Mutating a nanobody against a spider DUF4817 domain-containing protein

Target, the DUF4817 domain-containing protein of Trichonephila clavipes: MAEYTNADKADMILAYGATDCNGRAAQRLYAERHPIRRTPAHTMFARLHQQLCETGSFRRQHVIEIGRHVPN

Starting nanobody binder, numbered sequentially along its chain: QVQLVESGGGLVQAGGSLRLSCAASGSDSSFKVMGWYRQAPGKQRELVAAIIRGSLILYADSVKGRFTLSRDNAKNTVYLQMNSLKPEDTAVYYCNVDNLIMYWGQGTQVTVSS

Here is the predicted structure of the unmutated complex.
């Protein structure tokens, strides 16, 4: 499965922010702006936003459901 | 309606610095996403940096650590501090506001000589 580029992920996050952090609206806007690209599932927009907020990068995080470590 | 006024471009030697400014005004005061794009001759316009909803700042990989985006809420102005400039940074830089409709500044030329 091909990974999205960091440029693609940036465009997804821009669409997410422009649509008031609404994943379904961001999906539609992203597809409209980038019709040639593969459009991600609507749930990816929130995941990328959260990932960037927590790490400052587009890397996937290990998620521990309960007892999640949160840096001070 | 949003109006964007850019300033700060110019010619600079490699390793130098420039600071770009973009003042936004208009009837739509909801500036959800503001930032900068650039376009070099023969290349597509690319994101440089954006501030999302006033808090999250996103940088292109090629400028991270060298460029700093900031916002002055009182003046409704974003600034792009560009340090350690390289010839590859030569481009027309465009201010952008994304309120579902994208508004663009006129563009300001940045030229970095080696």
């Amino acid at each position: 499965m091909a990974e999205y580029t960091n440029a693609d992920k940036a465009d997804m996050i821009l669409a997410y922010g422009a649509t008031d952090c609404n994943g379904r609206a961001a999906q539609r806007l992203y597809a409209e702006r980038h019709p040639i690209r593969r459009t991600p599932a609507h749930t990816m927009f929130a995941r990328l936003h959260q990932q960037l907020c927590e790490t400052g990068s587009f890397r996937r995080q290990h998620v521990i459901e309960i007892g999640r470590h949160v840096p001070n | 309606q949003v109006q964007l006024v850019e300033s700060g471009g110019g010619l600079v030697q490699a390793g130098g610095s420039l600071r770009l400014s973009c003042a936004a005004s208009g009837s739509d005061s909801s500036f959800k996403v503001m930032g900068w794009y650039r376009q070099a001759p023969g290349k597509q316009r690319e994101l440089v940096a954006a501030i999302i909803r006033g808090s999250l700042i996103l940088y292109a990989d090629s400028v991270k650590g060298r460029f700093t985006l900031s916002r002055d809420n009182a003046k409704n102005t974003v600034y792009l501090q560009m340090n350690s400039l390289k010839p590859e940074d030569t481009a027309v830089y465009y201010c952008n506001v994304d309120n579902l409709i994208m508004y663009w500044g006129q563009g300001t030329q940045v030229t970095v000589s080696s």

All structures and effects described here are computed, not measured, and may not reflect real binding.

Problem: What happens when the binder's CDR2 receives p.Ala50Trp and p.Ile52His?

Solution: The pair is predicted to diminish binding greatly, and the starting design remains the parent sequence. In the parent, Ala50 grazes target Leu14, while Ile52 rests on target Ile13 and Leu14. The candidate cannot be placed reliably. Two rings, one of them polar, may crowd this hydrophobic helix face, but neither is tested alone.

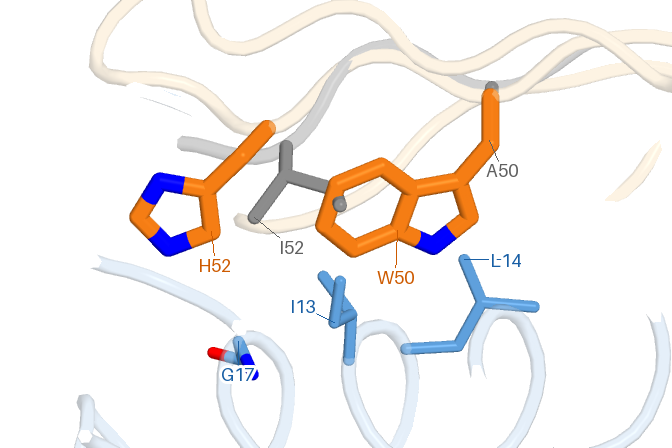
p.Ile52His and p.Ala50Trp are overlaid on the parent's pose near target Ile13, Leu14 and Gly17, with old side chains gray, new ones orange and target residues blue. Each close-up shows one of several predicted models, with close polar atoms joined by dashes; some don't hold up in repeat predictions, and the text doesn't count them.

Problem: How does the binder fare with p.Arg53Gly and p.Leu56Ile in CDR2 and p.Asp98Tyr in CDR3?

Solution: There is a large predicted loss, so the parent stays. Its Arg53 and Asp98 form salt bridges with target Asp20 and Arg33 respectively, and Leu56 lies against target Leu52 and Cys53. No dependable pose emerges for the candidate, plausibly because neither glycine nor tyrosine can supply the missing charges.

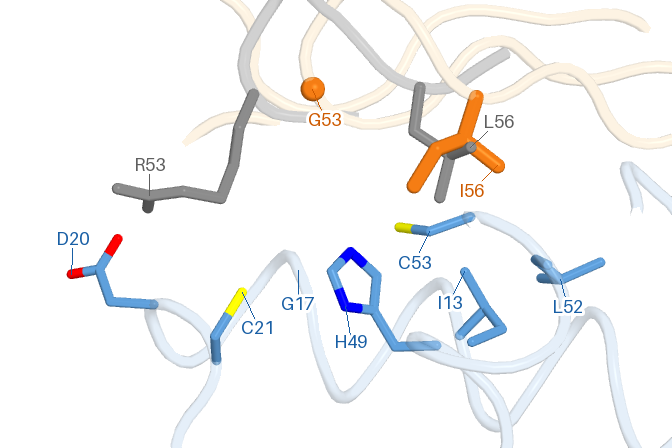
p.Leu56Ile and p.Arg53Gly are shown with target Asp20, Cys21, Leu52 and Cys53.

Problem: What do p.Arg53Lys and p.Asp98Asn do together?

Solution: They are predicted to destabilize the complex and are dropped. Lys53 stays positive but only brushes target Asp20, and neutral Asn98 makes a hydrogen bond to target Arg33 in place of the salt bridge. Binder Asn99 gains a backbone hydrogen bond to Arg33, but contacts with target Asn6, Leu14 and Ala18 disappear elsewhere. Even conservative swaps can change how an interface fits.

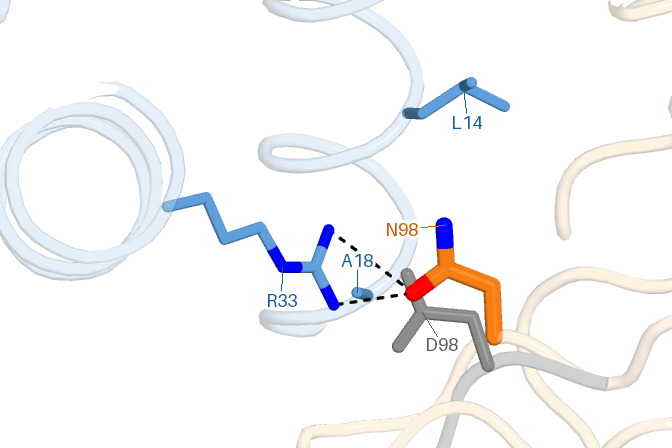
p.Asp98Asn is shown with target Leu14, Ala18 and Arg33.

Problem: What follows from p.Val33Leu in CDR1 with p.Met102Val in CDR3?

Solution: Predicted binding falls sharply, leaving the parent in place. Val33 sits on target Gly17 and Ala18, and Met102 lies along target Arg33. The candidate's position is uncertain. Such small target residues let the binder come close, so leucine may be too long here, although the shorter valine at 102 could also be responsible.

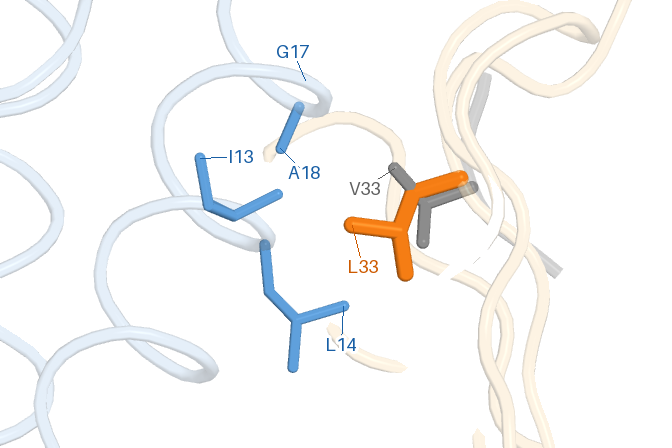
p.Val33Leu is shown with target Ile13, Leu14, Gly17 and Ala18.

Problem: How does a candidate combining p.Arg53Lys, p.Leu56Tyr and p.Asp98Gln compare?

Solution: It is predicted to diminish binding and is set aside. Lys53 finds no lasting partner, Gln98 offers target Arg33 only a hydrogen bond, and Tyr56 keeps target Leu52 while trading Cys53 for His49. Binder Asn99 again bonds to Arg33, but binder Ile52, Leu58 and Leu100 lose packing on target Ile13, Leu14 and Ala18 respectively. The new contacts apparently cannot repay the lost salt bridges and packing.

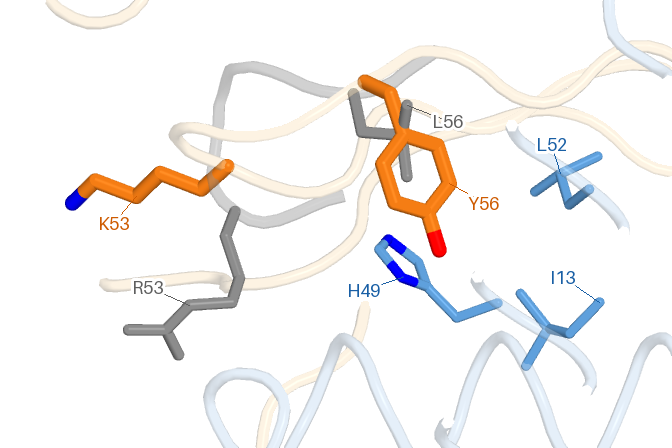
p.Leu56Tyr and p.Arg53Lys are shown near target Ile13, His49 and Leu52, with the old binder overlaid on the new pose.

Problem: What is the effect of p.Leu56Phe, p.Leu58Ile and p.Asp98Glu?

Solution: The trio is predicted to destabilize the complex severely, and the parent is retained. Its Leu58, in CDR2, nestles among target Ala10, Leu14 and Leu52, near Leu56, while Asp98 pairs with target Arg33. The candidate has no trustworthy pose. Since each mutation preserves charge or hydrophobic character, side-chain shape and length probably matter too.

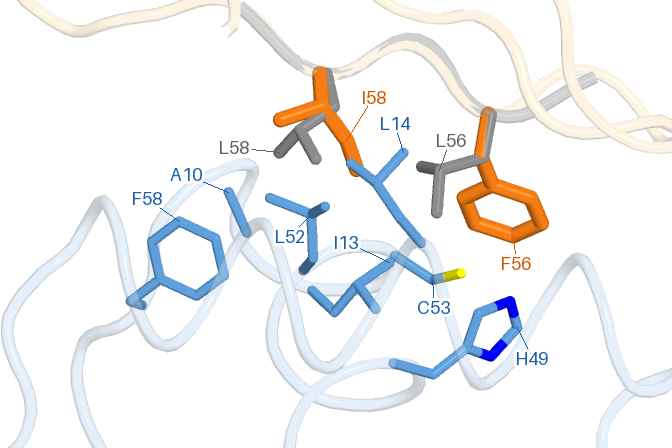
p.Leu58Ile and p.Leu56Phe are overlaid on the parent's pose near target Ala10, Leu14, Leu52 and Cys53.

Problem: What comes of pairing p.Ala50Leu with p.Leu58Phe in CDR2?

Solution: The result is a predicted loss, and neither mutation is kept. Ala50 and Leu58 both border target Leu14 in the parent. Enlarging both may overfill that space, though the candidate's pose is too uncertain to show it.

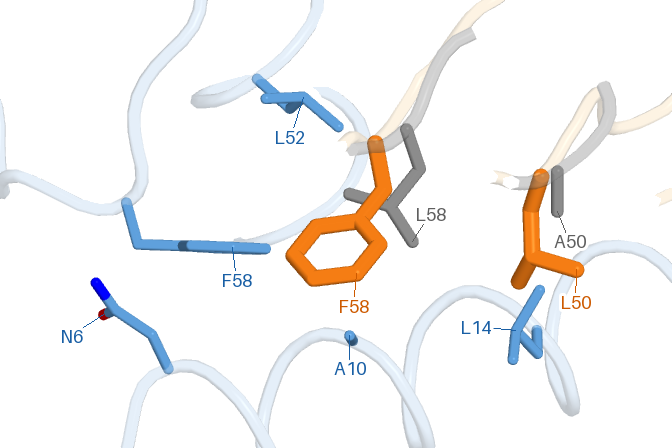
p.Leu58Phe and p.Ala50Leu are overlaid on the parent's pose near target Ala10, Leu14 and Leu52.

Problem: How does the binder respond to p.Ala50Thr, p.Leu56Glu and, in CDR3, p.Leu100Met?

Solution: These are predicted to diminish binding heavily, so the starting design is still the parent. There, Leu100 covers target Ala18 and Thr19 and makes a backbone hydrogen bond to target Arg33. The candidate settles into no clear pose. Glu56 brings a charge to a spot beside target Leu52 and Cys53, which may be costly, but the other mutations could contribute.

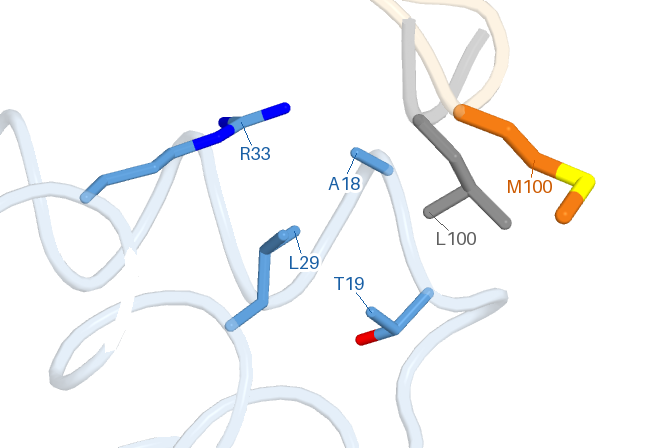
p.Leu100Met is overlaid on the parent's pose near target Ala18, Thr19, Leu29 and Arg33.

Problem: What does p.Leu100Gly do by itself?

Solution: It is predicted to boost binding, and this candidate becomes the parent sequence. Gly100 gives up leucine's packing, keeps the hydrogen bond to target Arg33 and adds a backbone-to-backbone bond with target Ala18. The binder shifts, bringing Asp98 against Ala18, while Leu56 leaves target Cys53 and framework Asp61 releases target Asn6. Removing the side chain seems to let CDR3 approach the target's backbone.

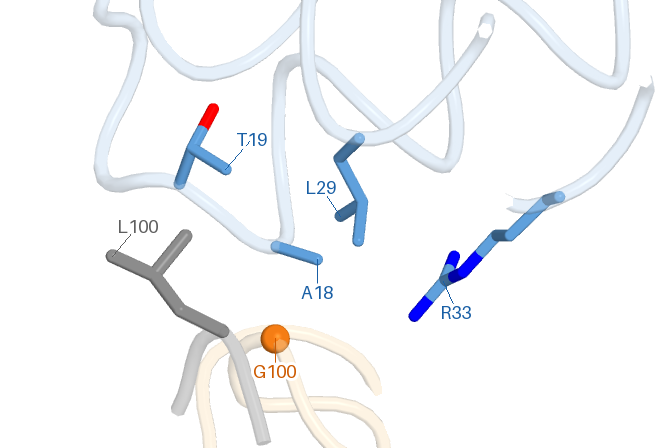
p.Leu100Gly is shown with target Ala18, Thr19, Leu29 and Arg33.

Problem: Starting from this parent, what do p.Leu56Val and p.Gly100Tyr bring?

Solution: They bring a predicted loss, so the Gly100 parent stands. In a shifted pose, Val56 adds target His49 and Cys53 to its contact with Leu52, which binder Leu58 now also reaches. Tyr100 leans on target Thr19 and Leu29 and still bonds to Arg33, but the Ala18 backbone bond is gone, as is binder Met102's contact with Arg33. Extra packing may be a poor trade for a close backbone fit.

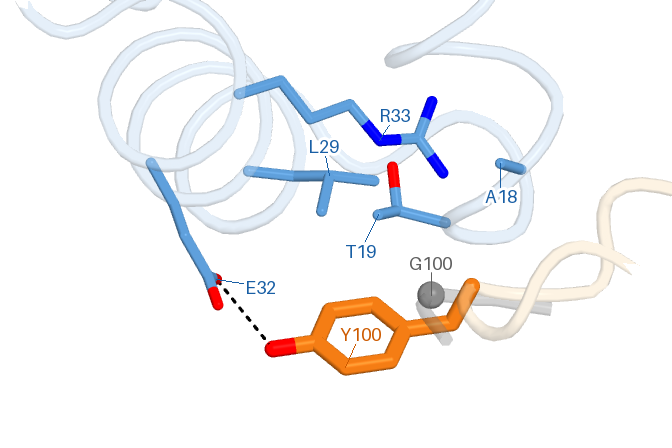
p.Gly100Tyr is shown with target Ala18, Thr19, Leu29 and Arg33.

Problem: What is the outcome of p.Asp98Gly alone?

Solution: This mutation is predicted to destabilize the complex greatly and is discarded. Asp98 touches target Ala18 and forms the salt bridge with target Arg33; with glycine, no reliable pose is found. This isolated change suggests that the aspartate is an anchor, consistent with the losses in every candidate that replaces it. Added loop flexibility may also play a part.

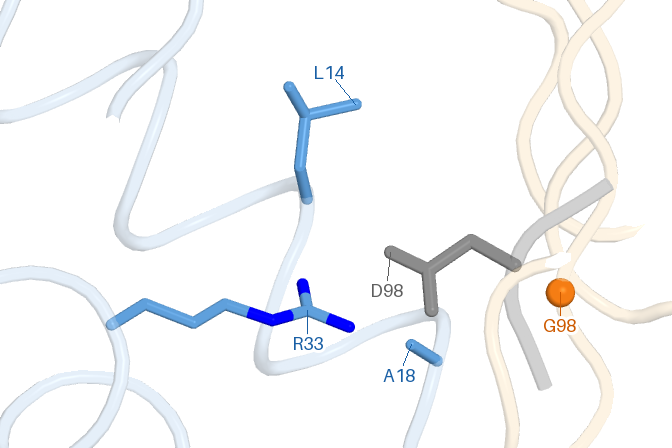
p.Asp98Gly is overlaid on the parent's pose near target Leu14, Ala18 and Arg33.

Problem: How do p.Arg53Gln and p.Met102Gln affect the complex?

Solution: Together they are predicted to stabilize it, and both pass into the new parent sequence. In the Gly100 parent, Arg53 merely rests on target Cys21, without its original salt bridge. The pose shifts, and Gln53 hydrogen bonds to target Asp20 and the backbone of target Gly17. Gln102 lies on target Arg33 as methionine did. The amide at 53 may suit this junction of helix and loop, though its share of the gain is not isolated.

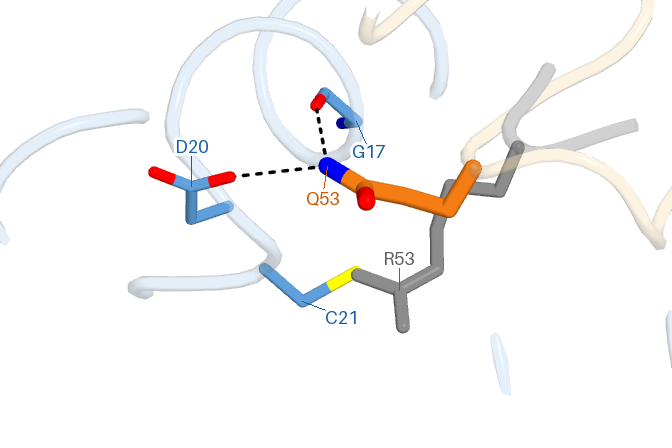
p.Arg53Gln is shown with target Gly17, Asp20 and Cys21.

Problem: What results from p.Leu56Trp, p.Leu58Met and p.Gly100Asp?

Solution: A large predicted loss rules this candidate out. As the binder moves, Trp56 exchanges target Leu52 for His49 while keeping Cys53, and Met58 adds target Ile13 and Phe58 to leucine's contacts. Asp100 meets target Leu29 and retains the Arg33 hydrogen bond, but loses the one to Ala18. That lost bond and a charge beside a leucine may outweigh the broader packing.

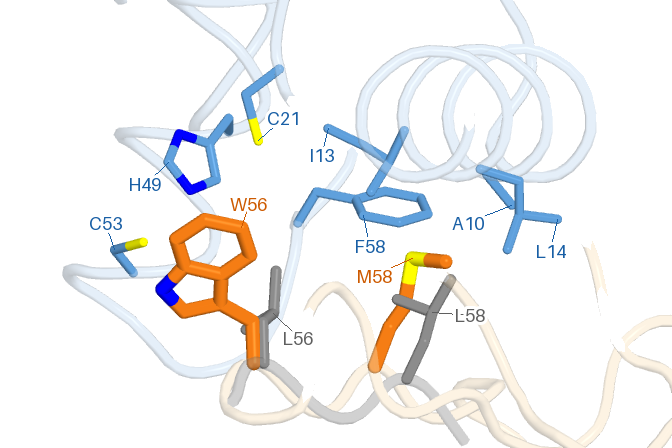
p.Leu58Met and p.Leu56Trp are shown with target Ala10, Ile13, Leu14, His49, Cys53 and Phe58.

Problem: What does p.Gln53Phe change?

Solution: It is predicted to diminish binding substantially, so Gln53 stays. The phenyl ring lies on target Gly17 and Cys21 but cannot make glutamine's hydrogen bonds to Gly17 and Asp20. Binder Leu58 also loses target Ala10. The site appears to favor a well-placed polar group over hydrophobic bulk.

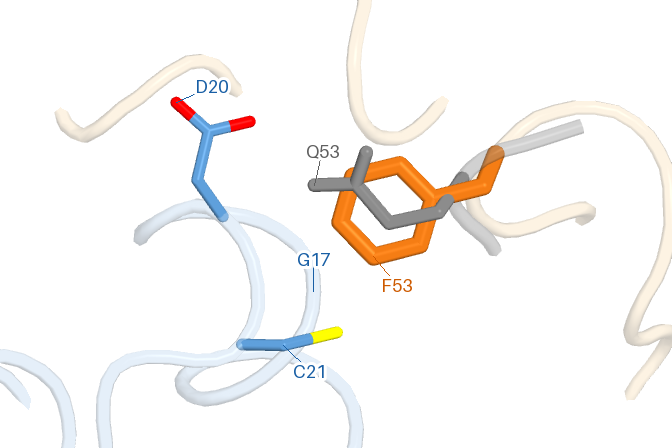
p.Gln53Phe is shown with target Gly17, Asp20 and Cys21.

Problem: How does the binder fare with p.Lys32Arg in CDR1, p.Ile52Val and p.Gly100Ala?

Solution: The combination gives a predicted gain and becomes the parent sequence. Arg32 still lies on target Ala18 and Asp20, but replaces lysine's salt bridge to Asp20 with a hydrogen bond to the Ala18 backbone. Val52 keeps target Ile13 and lets go of Leu14, and binder Gln53 adds contact with target Cys21. Ala100 preserves both of glycine's hydrogen bonds, so a methyl group seems to fit. No single mutation can be credited.

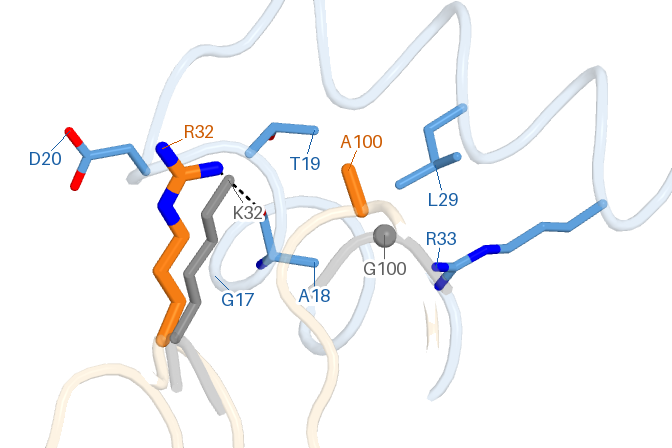
p.Lys32Arg and p.Gly100Ala are shown with target Ala18, Thr19, Asp20 and Arg33.

Problem: What is the effect of p.Ser55Arg in CDR2?

Solution: Predicted binding is essentially unchanged, and the parent keeps Ser55. Neither serine nor arginine engages the target consistently, which probably explains why the added length and charge matter so little.

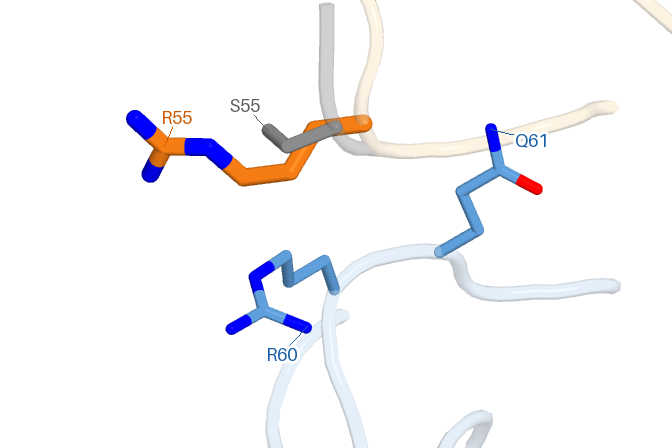
p.Ser55Arg is shown with target Arg60 and Gln61.

Problem: What happens with p.Leu58Asn?

Solution: A steep predicted loss follows, and Leu58 is retained. In this parent it sits among target Ala10, Ile13, Leu14 and Ile64. The candidate cannot be positioned with confidence, probably because a polar amide is a poor match for this hydrophobic patch.

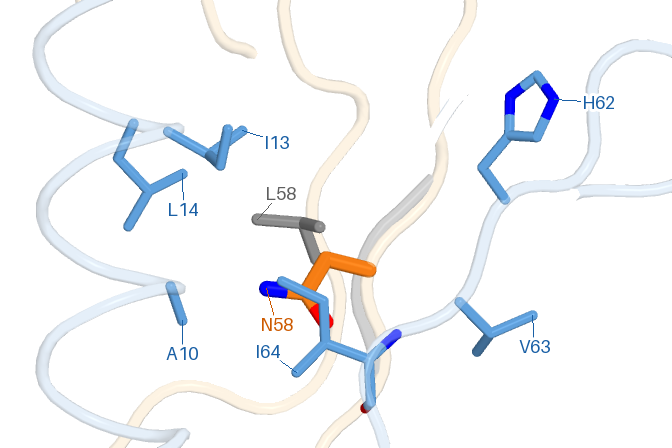
p.Leu58Asn is overlaid on the parent's pose near target Ala10, Ile13, Leu14 and Ile64.

The best design overall differs from the start by p.Lys32Arg, p.Ile52Val, p.Arg53Gln, p.Leu100Ala and p.Met102Gln. It shows a large predicted gain over the starting nanobody and has a confidently modelled interface.

Final sequence: QVQLVESGGGLVQAGGSLRLSCAASGSDSSFRVMGWYRQAPGKQRELVAAIVQGSLILYADSVKGRFTLSRDNAKNTVYLQMNSLKPEDTAVYYCNVDNAIQYWGQGTQVTVSS

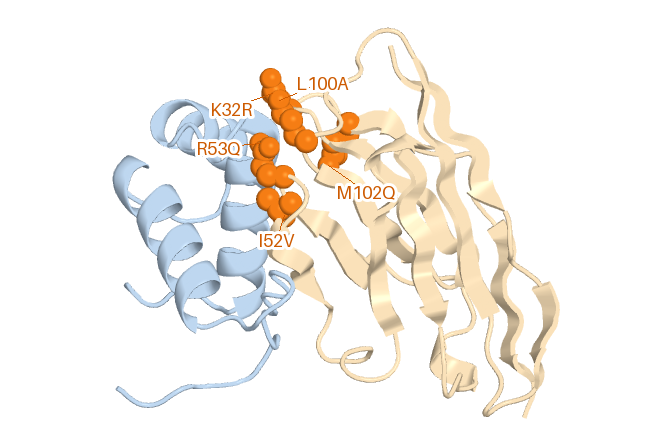
The whole final complex is shown with the target pale blue, the binder pale orange and side chains that differ from the start as orange spheres.

The predictions favor a binder that fits closely around target Gly17, Ala18 and Asp20 while holding target Arg33. In CDR3, that means aspartate at 98 for the salt bridge and glycine or alanine at 100, leaving room for backbone hydrogen bonds. Gln102 also rests on Arg33. Gln53 and Arg32 supply hydrogen bonds to the target's backbone, with compact Val33 against Gly17 and Ala18. The hydrophobic surface around target Ala10, Ile13, Leu14 and Leu52 is best met by the binder's aliphatic Val52, Leu56 and Leu58.

The predictions most directly discourage glycine at binder position 98, phenylalanine at 53, asparagine at 58 and leucine at 100, each compared through a single mutation. They also weigh against other large residues at 100, enlarging Ala50 or Val33, and replacing Leu56, though that evidence comes from combined mutations. For this target, well-placed hydrogen bonds and a snug fit appear to count for more than extra packing.